# Exploring side-chain swaps in a minibinder against RpfC

The target is the histidine phosphotransfer (HPt) domain of the sensory/regulatory protein RpfC from Xanthomonas campestris pv. campestris. Its site is a short, mostly helical stretch, met by two helices of a 92-residue minibinder.

Target sequence: GEEFERQFVRQCLDDAQNCVGDIERDGTCSDWEQLRESAHALRGVASNLGLAQVASSGGELMRMADWQLQAEWRLRLSTLREQLKAGKDALDAR

Starting binder: SINKKVNNLIAEYYQMVSPTMSDELVDLLVELFNLLEELAKNVGKDEKKVEELEEKIEEVVEEMEEDAESEQDKENVEIVKELIKIIAELLQ

Folding the sequences together gives this model.
Amino acid sequence: GEEFERQFVRQCLDDAQNCVGDIERDGTCSDWEQLRESAHALRGVASNLGLAQVASSGGELMRMADWQLQAEWRLRLSTLREQLKAGKDALDAR
Amino acid sequence: SINKKVNNLIAEYYQMVSPTMSDELVDLLVELFNLLEELAKNVGKDEKKVEELEEKIEEVVEEMEEDAESEQDKENVEIVKELIKIIAELLQ
């Protein structure tokens, strides 16, 4: 029902926020394999929420080589945060 | 490790040159840097693979030289060629 759907969306948003936090931890530690795994999880959760831009950004991170993640991870994380905030605001407005 | 040193150098040079390269050259740069990373993983292990990678690297560099039209692109390609020399010395 409607209450179950709201709880599902709230849980997915919490999961997405946790994945973004994991990506920050992984990048700070230069753990690129783990960062790709966190991005994979984010893509799945974002897809469940219908947040196409977040899912696309997660997919890009999953496919990046270590050297490229090392060069770009902070910029990509900043973009992810903006995209997730926009997605959360859109879902909350419904 | 040698792989970490190569990755650090590649990432550093990417940040240095990519903001002023044309989009076509950035695509070639990414291809080149993926080949250099793979080269570092195979040196001393799979010499046939190393030879194949070196040949591909030469081809990509040649294409970058051909595609560089602006003075900035030409300067950036020369910087990338210097990086390749540094990596070659590290891998010896």

The site runs from target A65, in a loop, to E72. Binder residues N7, I10, Y14, V30, F33, N34 and E37 surround target W67, while the binder's first helix also reaches target Q70, A71 and E72.

All structures and outcomes here are computed, with none measured experimentally. Each round is compared with the parent sequence, the best design so far, and every swap is in the binder.

## Round 1: F33L + E37Y

F33 and E37, in helix 2, both rest against target W67, and E37 lies near the like-charged target D66. The swaps are expected to leave affinity about the same, so the parent sequence stays.

L33 still touches W67, and Y37 lies against target A65, D66 and W67. Binder N7 gains contact with D66 and hydrogen bonds to target Q70 and the W67 backbone, while binder A11 loses target A71. Gains and losses may cancel.

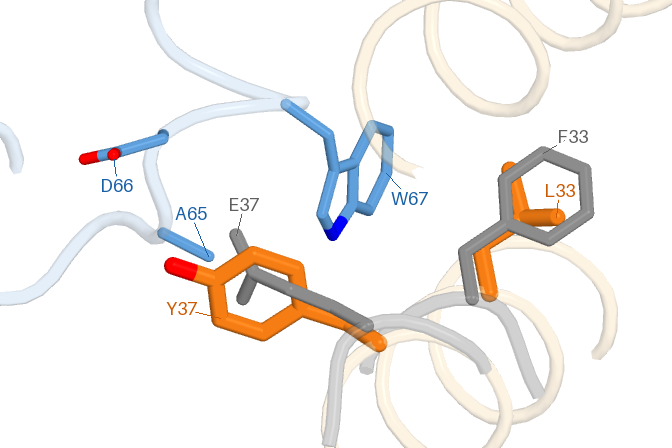
F33L + E37Y beside target A65, D66 and W67, with old side chains gray, new ones orange and target residues blue. The close-ups each come from a single predicted structure, whose polar contacts are dashed; only those that persist from model to model count as bonds in the text.

## Round 2: Y14R + V30F

Y14, in helix 1, touches target W67 and hydrogen-bonds to target E72, while V30 meets W67 from helix 2. This pair is predicted to destabilize the complex greatly and is dropped.

Neither new side chain can be placed reliably. Losing an aromatic ring at one position and adding bulk at another may spoil the fit around the tryptophan.

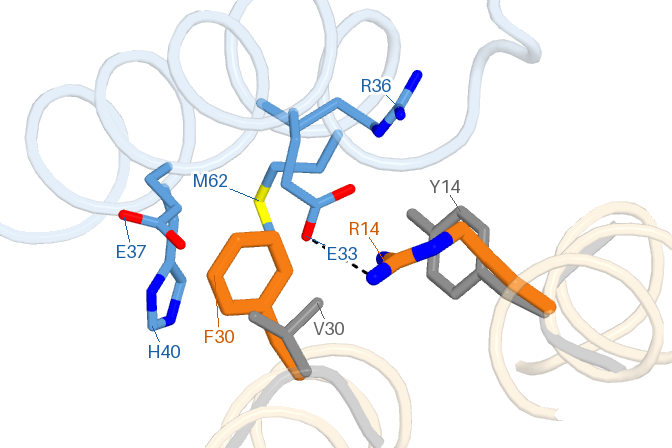
Y14R + V30F, with the old binder overlaid on the new pose and target E33, R36, E37, H40 and M62 drawn.

## Round 3: N8T + E37K

N8, in helix 1, hydrogen-bonds to target Q70, and E37 sits by target D66 and W67. The swaps are expected to reduce affinity and are not kept.

Lysine might seem a natural partner for aspartate, but the modelled arrangement is too uncertain to show a salt bridge or explain the loss.

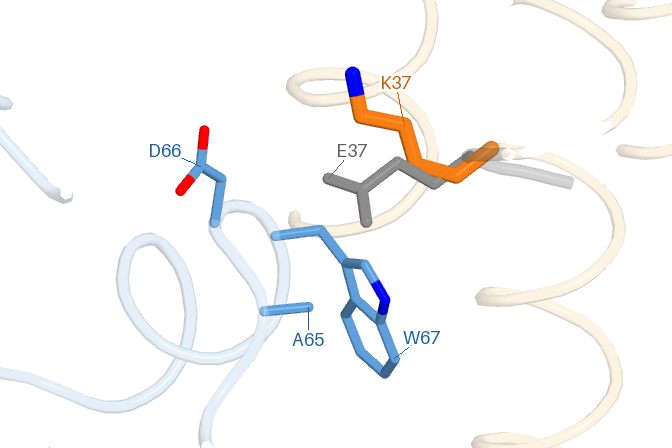
E37K near target A65, D66 and W67.

## Round 4: Y14I + V30N

Y14 and V30 both flank target W67, with the tyrosine also bonding to target E72. A large reduction in affinity is expected, and the parent sequence stands.

The new contacts are uncertain. Isoleucine lacks tyrosine's ring and hydroxyl, and asparagine puts a polar amide in a nonpolar spot, so either could be responsible.

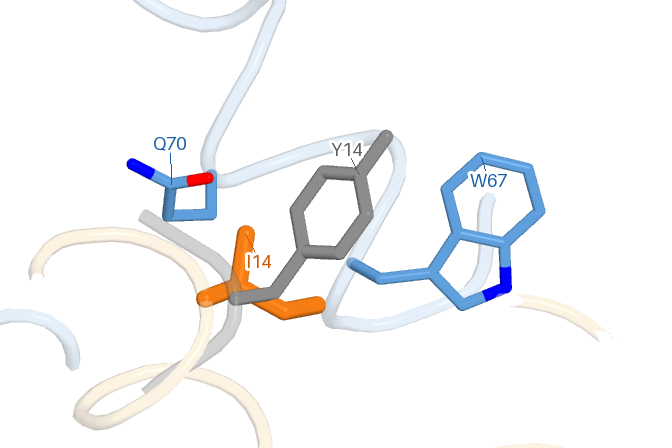
Y14I with target W67 and Q70, the old binder overlaid on the new pose.

## Round 5: V30F + N34F

V30 touches target W67, and N34, a turn further along helix 2, hydrogen-bonds to it. The two phenylalanines are predicted to destabilize the complex severely and are discarded.

No dependable binding geometry emerges. The rings may crowd the tryptophan, and phenylalanine cannot reproduce the amide's hydrogen bond.

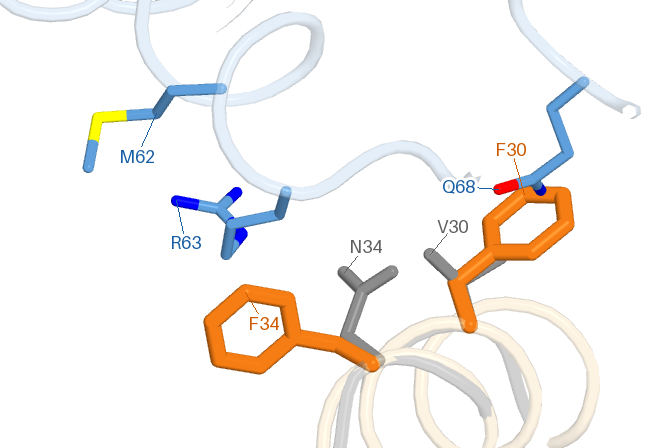
V30F + N34F with target M62, R63 and Q68, the old binder overlaid on the new pose.

## Round 6: N8Y + Q15L

N8 hydrogen-bonds to target Q70, while Q15, also in helix 1, touches target A71 and bonds to its backbone. Together the swaps are expected to enhance affinity slightly, and both enter the parent sequence.

Y8 now lies against Q70 and L15 against A71. Added nonpolar contact plausibly just outweighs the lost hydrogen bonds, though neither swap can be credited alone.

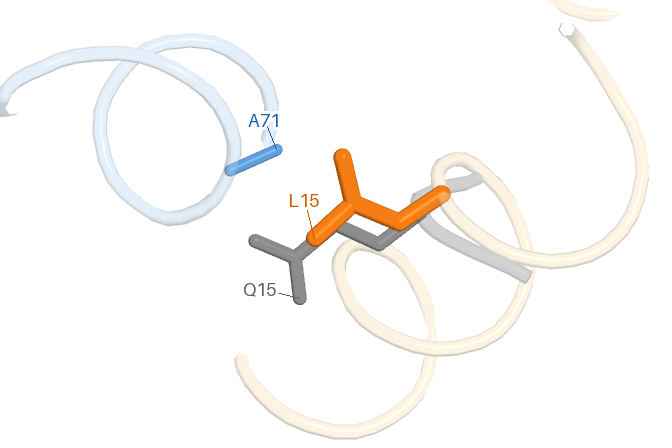
Q15L beside target A71.

## Round 7: Y8G + Y14T

In the parent sequence, Y8 leans on target Q70 and Y14 on target W67. Replacing them is predicted to destabilize the complex sharply, so both tyrosines stay.

Where the new residues sit is unclear. Both are much smaller and less suited to a helix, so lost surface and a less stable helix 1 are reasonable explanations.

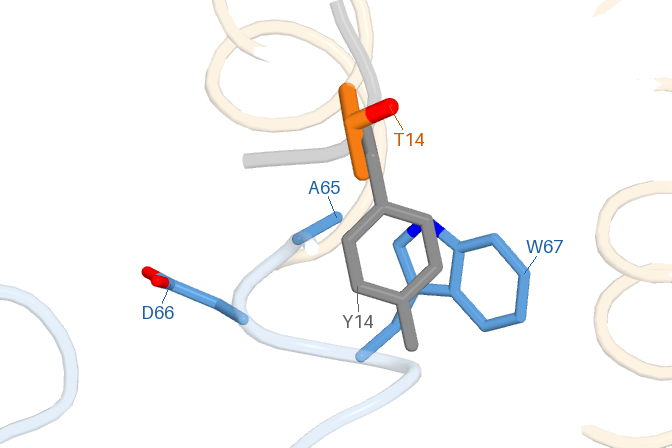
Y14T with target A65, D66 and W67, the old binder overlaid on the new pose.

## Round 8: Y8S + V30I

Y8 contacts target Q70, and V30 contacts target W67. The combination is predicted to stabilize the complex and becomes the parent sequence.

S8 restores a hydrogen bond to Q70, and I30 keeps the contact with W67. A small hydroxyl may suit the glutamine amide, while isoleucine adds a carbon without giving up valine's branched shape. Either could contribute.

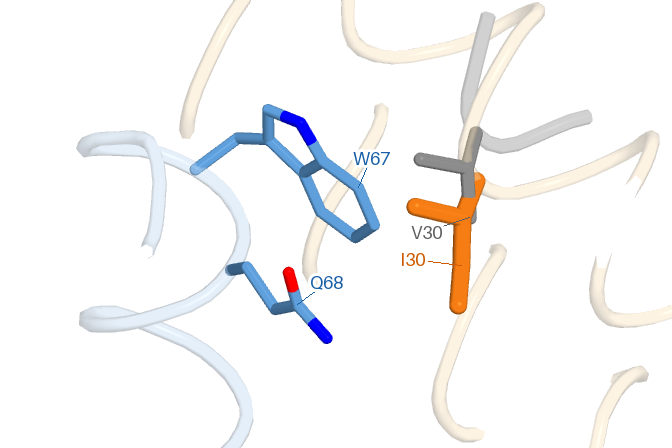
V30I near target W67 and Q68.

## Round 9: I10V + L15I

In helix 1, I10 sits against target W67 and L15 against target A71. Predicted affinity hardly moves, and the swaps are not adopted.

V10 and I15 keep the same partners, suggesting that these positions tolerate modest changes among branched, nonpolar side chains.

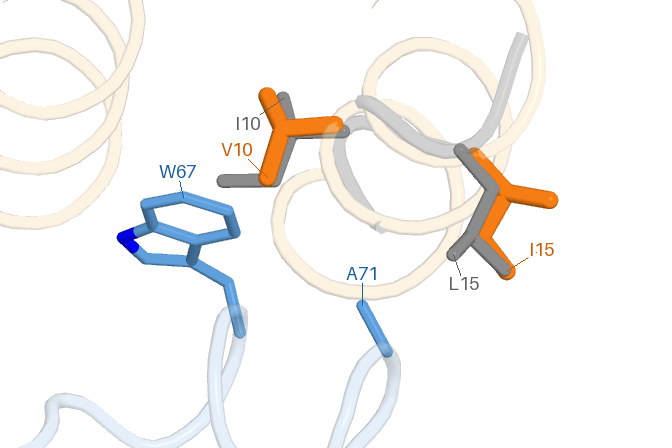
I10V + L15I beside target W67 and A71.

## Round 10: I30L + E37L

Both old residues touch target W67, and E37 now also hydrogen-bonds to its backbone, despite the nearby target D66. The leucines are expected to reduce affinity greatly and are rejected.

Their contacts cannot be assigned with confidence. Leucine at 37 removes a possible repulsion but also a polar group, while leucine at 30 branches differently from isoleucine and may fit poorly.

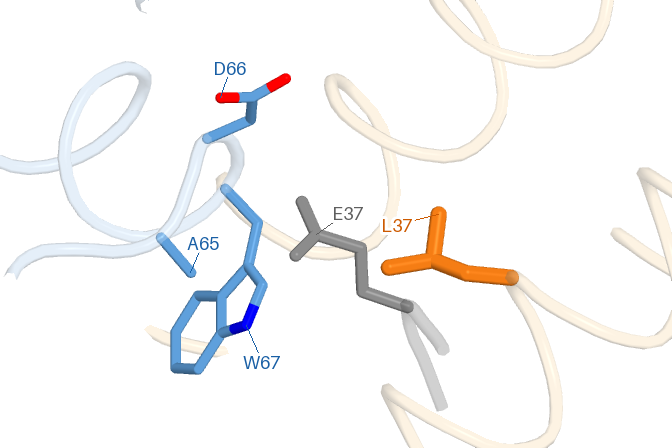
E37L near target A65, D66 and W67.

## Round 11: L15Q + N34T

L15 rests on target A71, and N34 hydrogen-bonds to target W67. The prediction is a strongly destabilized complex, leaving the parent sequence as it is.

The binder's placement is uncertain. Because the starting design accommodates Q15, suspicion falls on N34T, whose shorter side chain may not reach the tryptophan, but that swap is not tested alone.

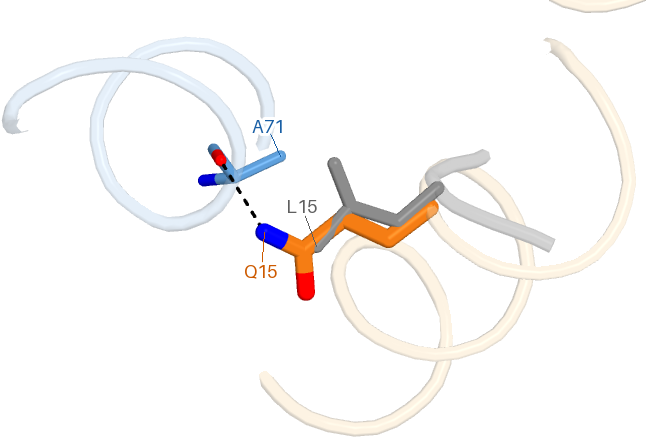
L15Q beside target A71.

## Round 12: I30V + L35E

I30 touches target W67, whereas L35, also in helix 2, has no consistent partner on the target. Affinity is expected to stay much the same, and neither swap is carried forward.

V30 still meets W67, and E35 makes no lasting contact. Valine and isoleucine both appear to fit, hinting that S8 matters in round 8, although the accompanying L35E prevents a clean comparison.

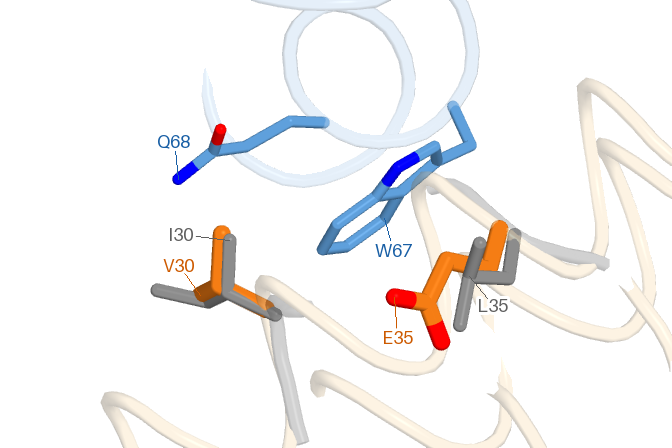
I30V + L35E, with target W67 and Q68.

## Round 13: A11E + I30Y

A11, in helix 1, nestles against target Q70 and A71, and I30 against target W67. These swaps are predicted to destabilize the complex by a wide margin and are set aside.

No trustworthy structure results. Both replacements are larger and more polar, so crowding or burial of an unpaired charge could be the cause.

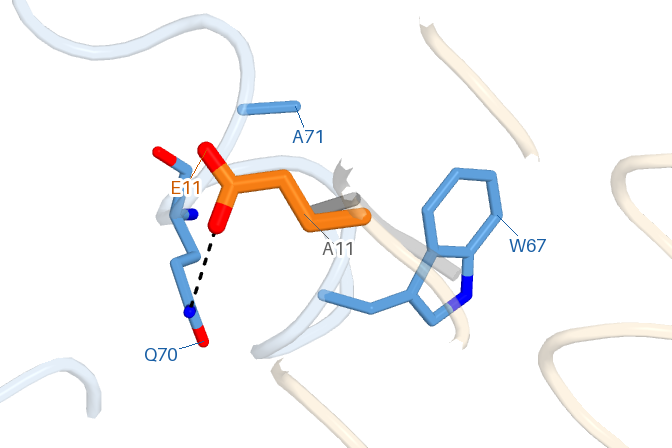
A11E near target W67, Q70 and A71.

## Round 14: T20N + L35K

Neither T20, in a loop, nor L35, in helix 2, consistently touches the target. A slight enhancement of affinity is expected, and both swaps join the parent sequence.

N20 and K35 also lack steady partners, so contacts do not explain the gain. An indirect effect on the binder's shape or charge is possible.

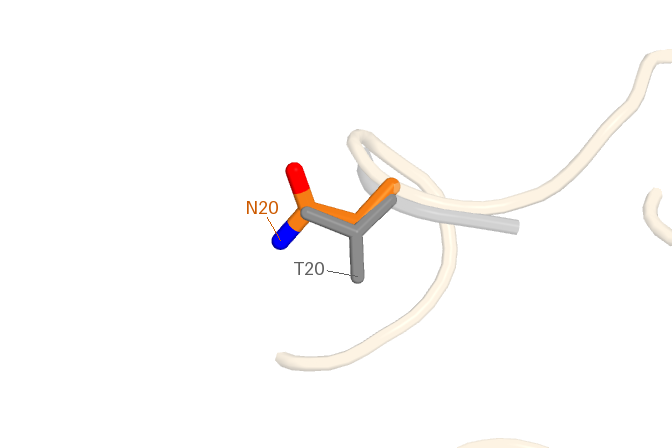
T20N, with no target residue close enough to draw.

## Round 15: N34F + E37N

N34 hydrogen-bonds to target W67, while E37 lies against that residue and bonds to its backbone. The pair is expected to reduce affinity steeply and is not retained.

F34 touches target A65, W67 and Q68, but N37 has no persistent contact. The broader packing apparently fails to make up for the lost hydrogen bonds and the contact at position 37.

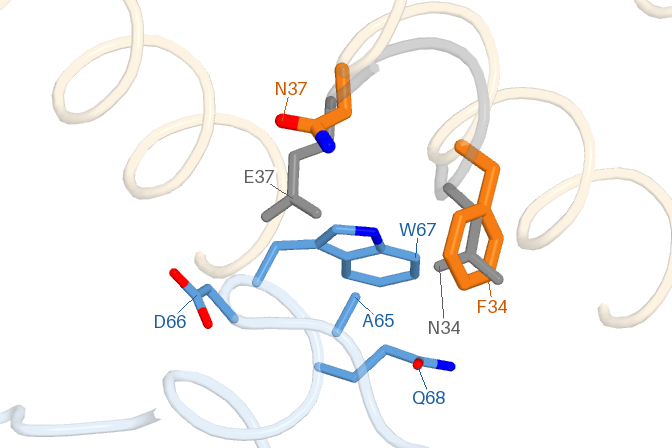
N34F + E37N with target A65, D66, W67 and Q68.

## The resulting design

The best design is the parent sequence from round 14, which carries N8S + Q15L + T20N + V30I + L35K relative to the start. Together these swaps are expected to enhance affinity greatly, although confidence in the modelled interface is only moderate.

Final binder: SINKKVNSLIAEYYLMVSPNMSDELVDLLIELFNKLEELAKNVGKDEKKVEELEEKIEEVVEEMEEDAESEQDKENVEIVKELIKIIAELLQ

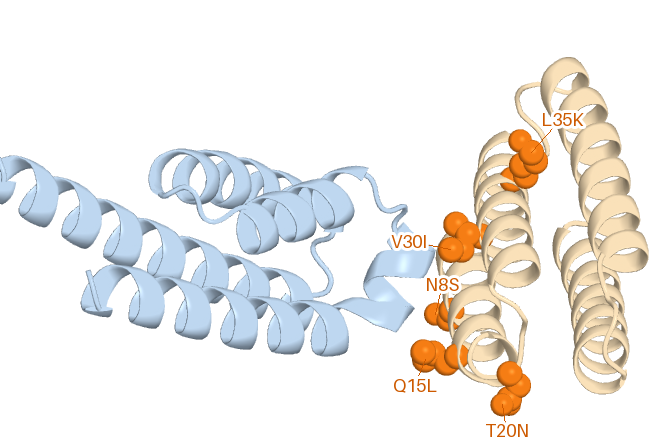
The whole final complex, with the target pale blue, the binder pale orange and side chains that differ from the start as orange spheres.

## What this target wants from a binder

The predictions favor a close-fitting pocket around target W67, lined by binder N7, I10, Y14, I30 and F33, with N34 and E37 supplying hydrogen bonds. Position 14 appears to suit tyrosine, which also bonds to target E72, and position 30 suits isoleucine or valine. Valine at 10 and leucine at 33 seem tolerated. Against target Q70 and A71, the favored binder residues are a small hydrogen-bonding serine at 8, alanine at 11, and leucine or isoleucine at 15.

Because the swaps come in pairs, these preferences are inferences. Still, the predictions argue against replacing binder Y14 or N34, putting an aromatic residue, leucine or asparagine at 30, or placing glutamate at 11. Removing the like charge near target D66 brings no predicted gain in any pair tried: tyrosine at binder position 37 is tolerated, whereas designs with lysine, leucine or asparagine there are expected to lose affinity.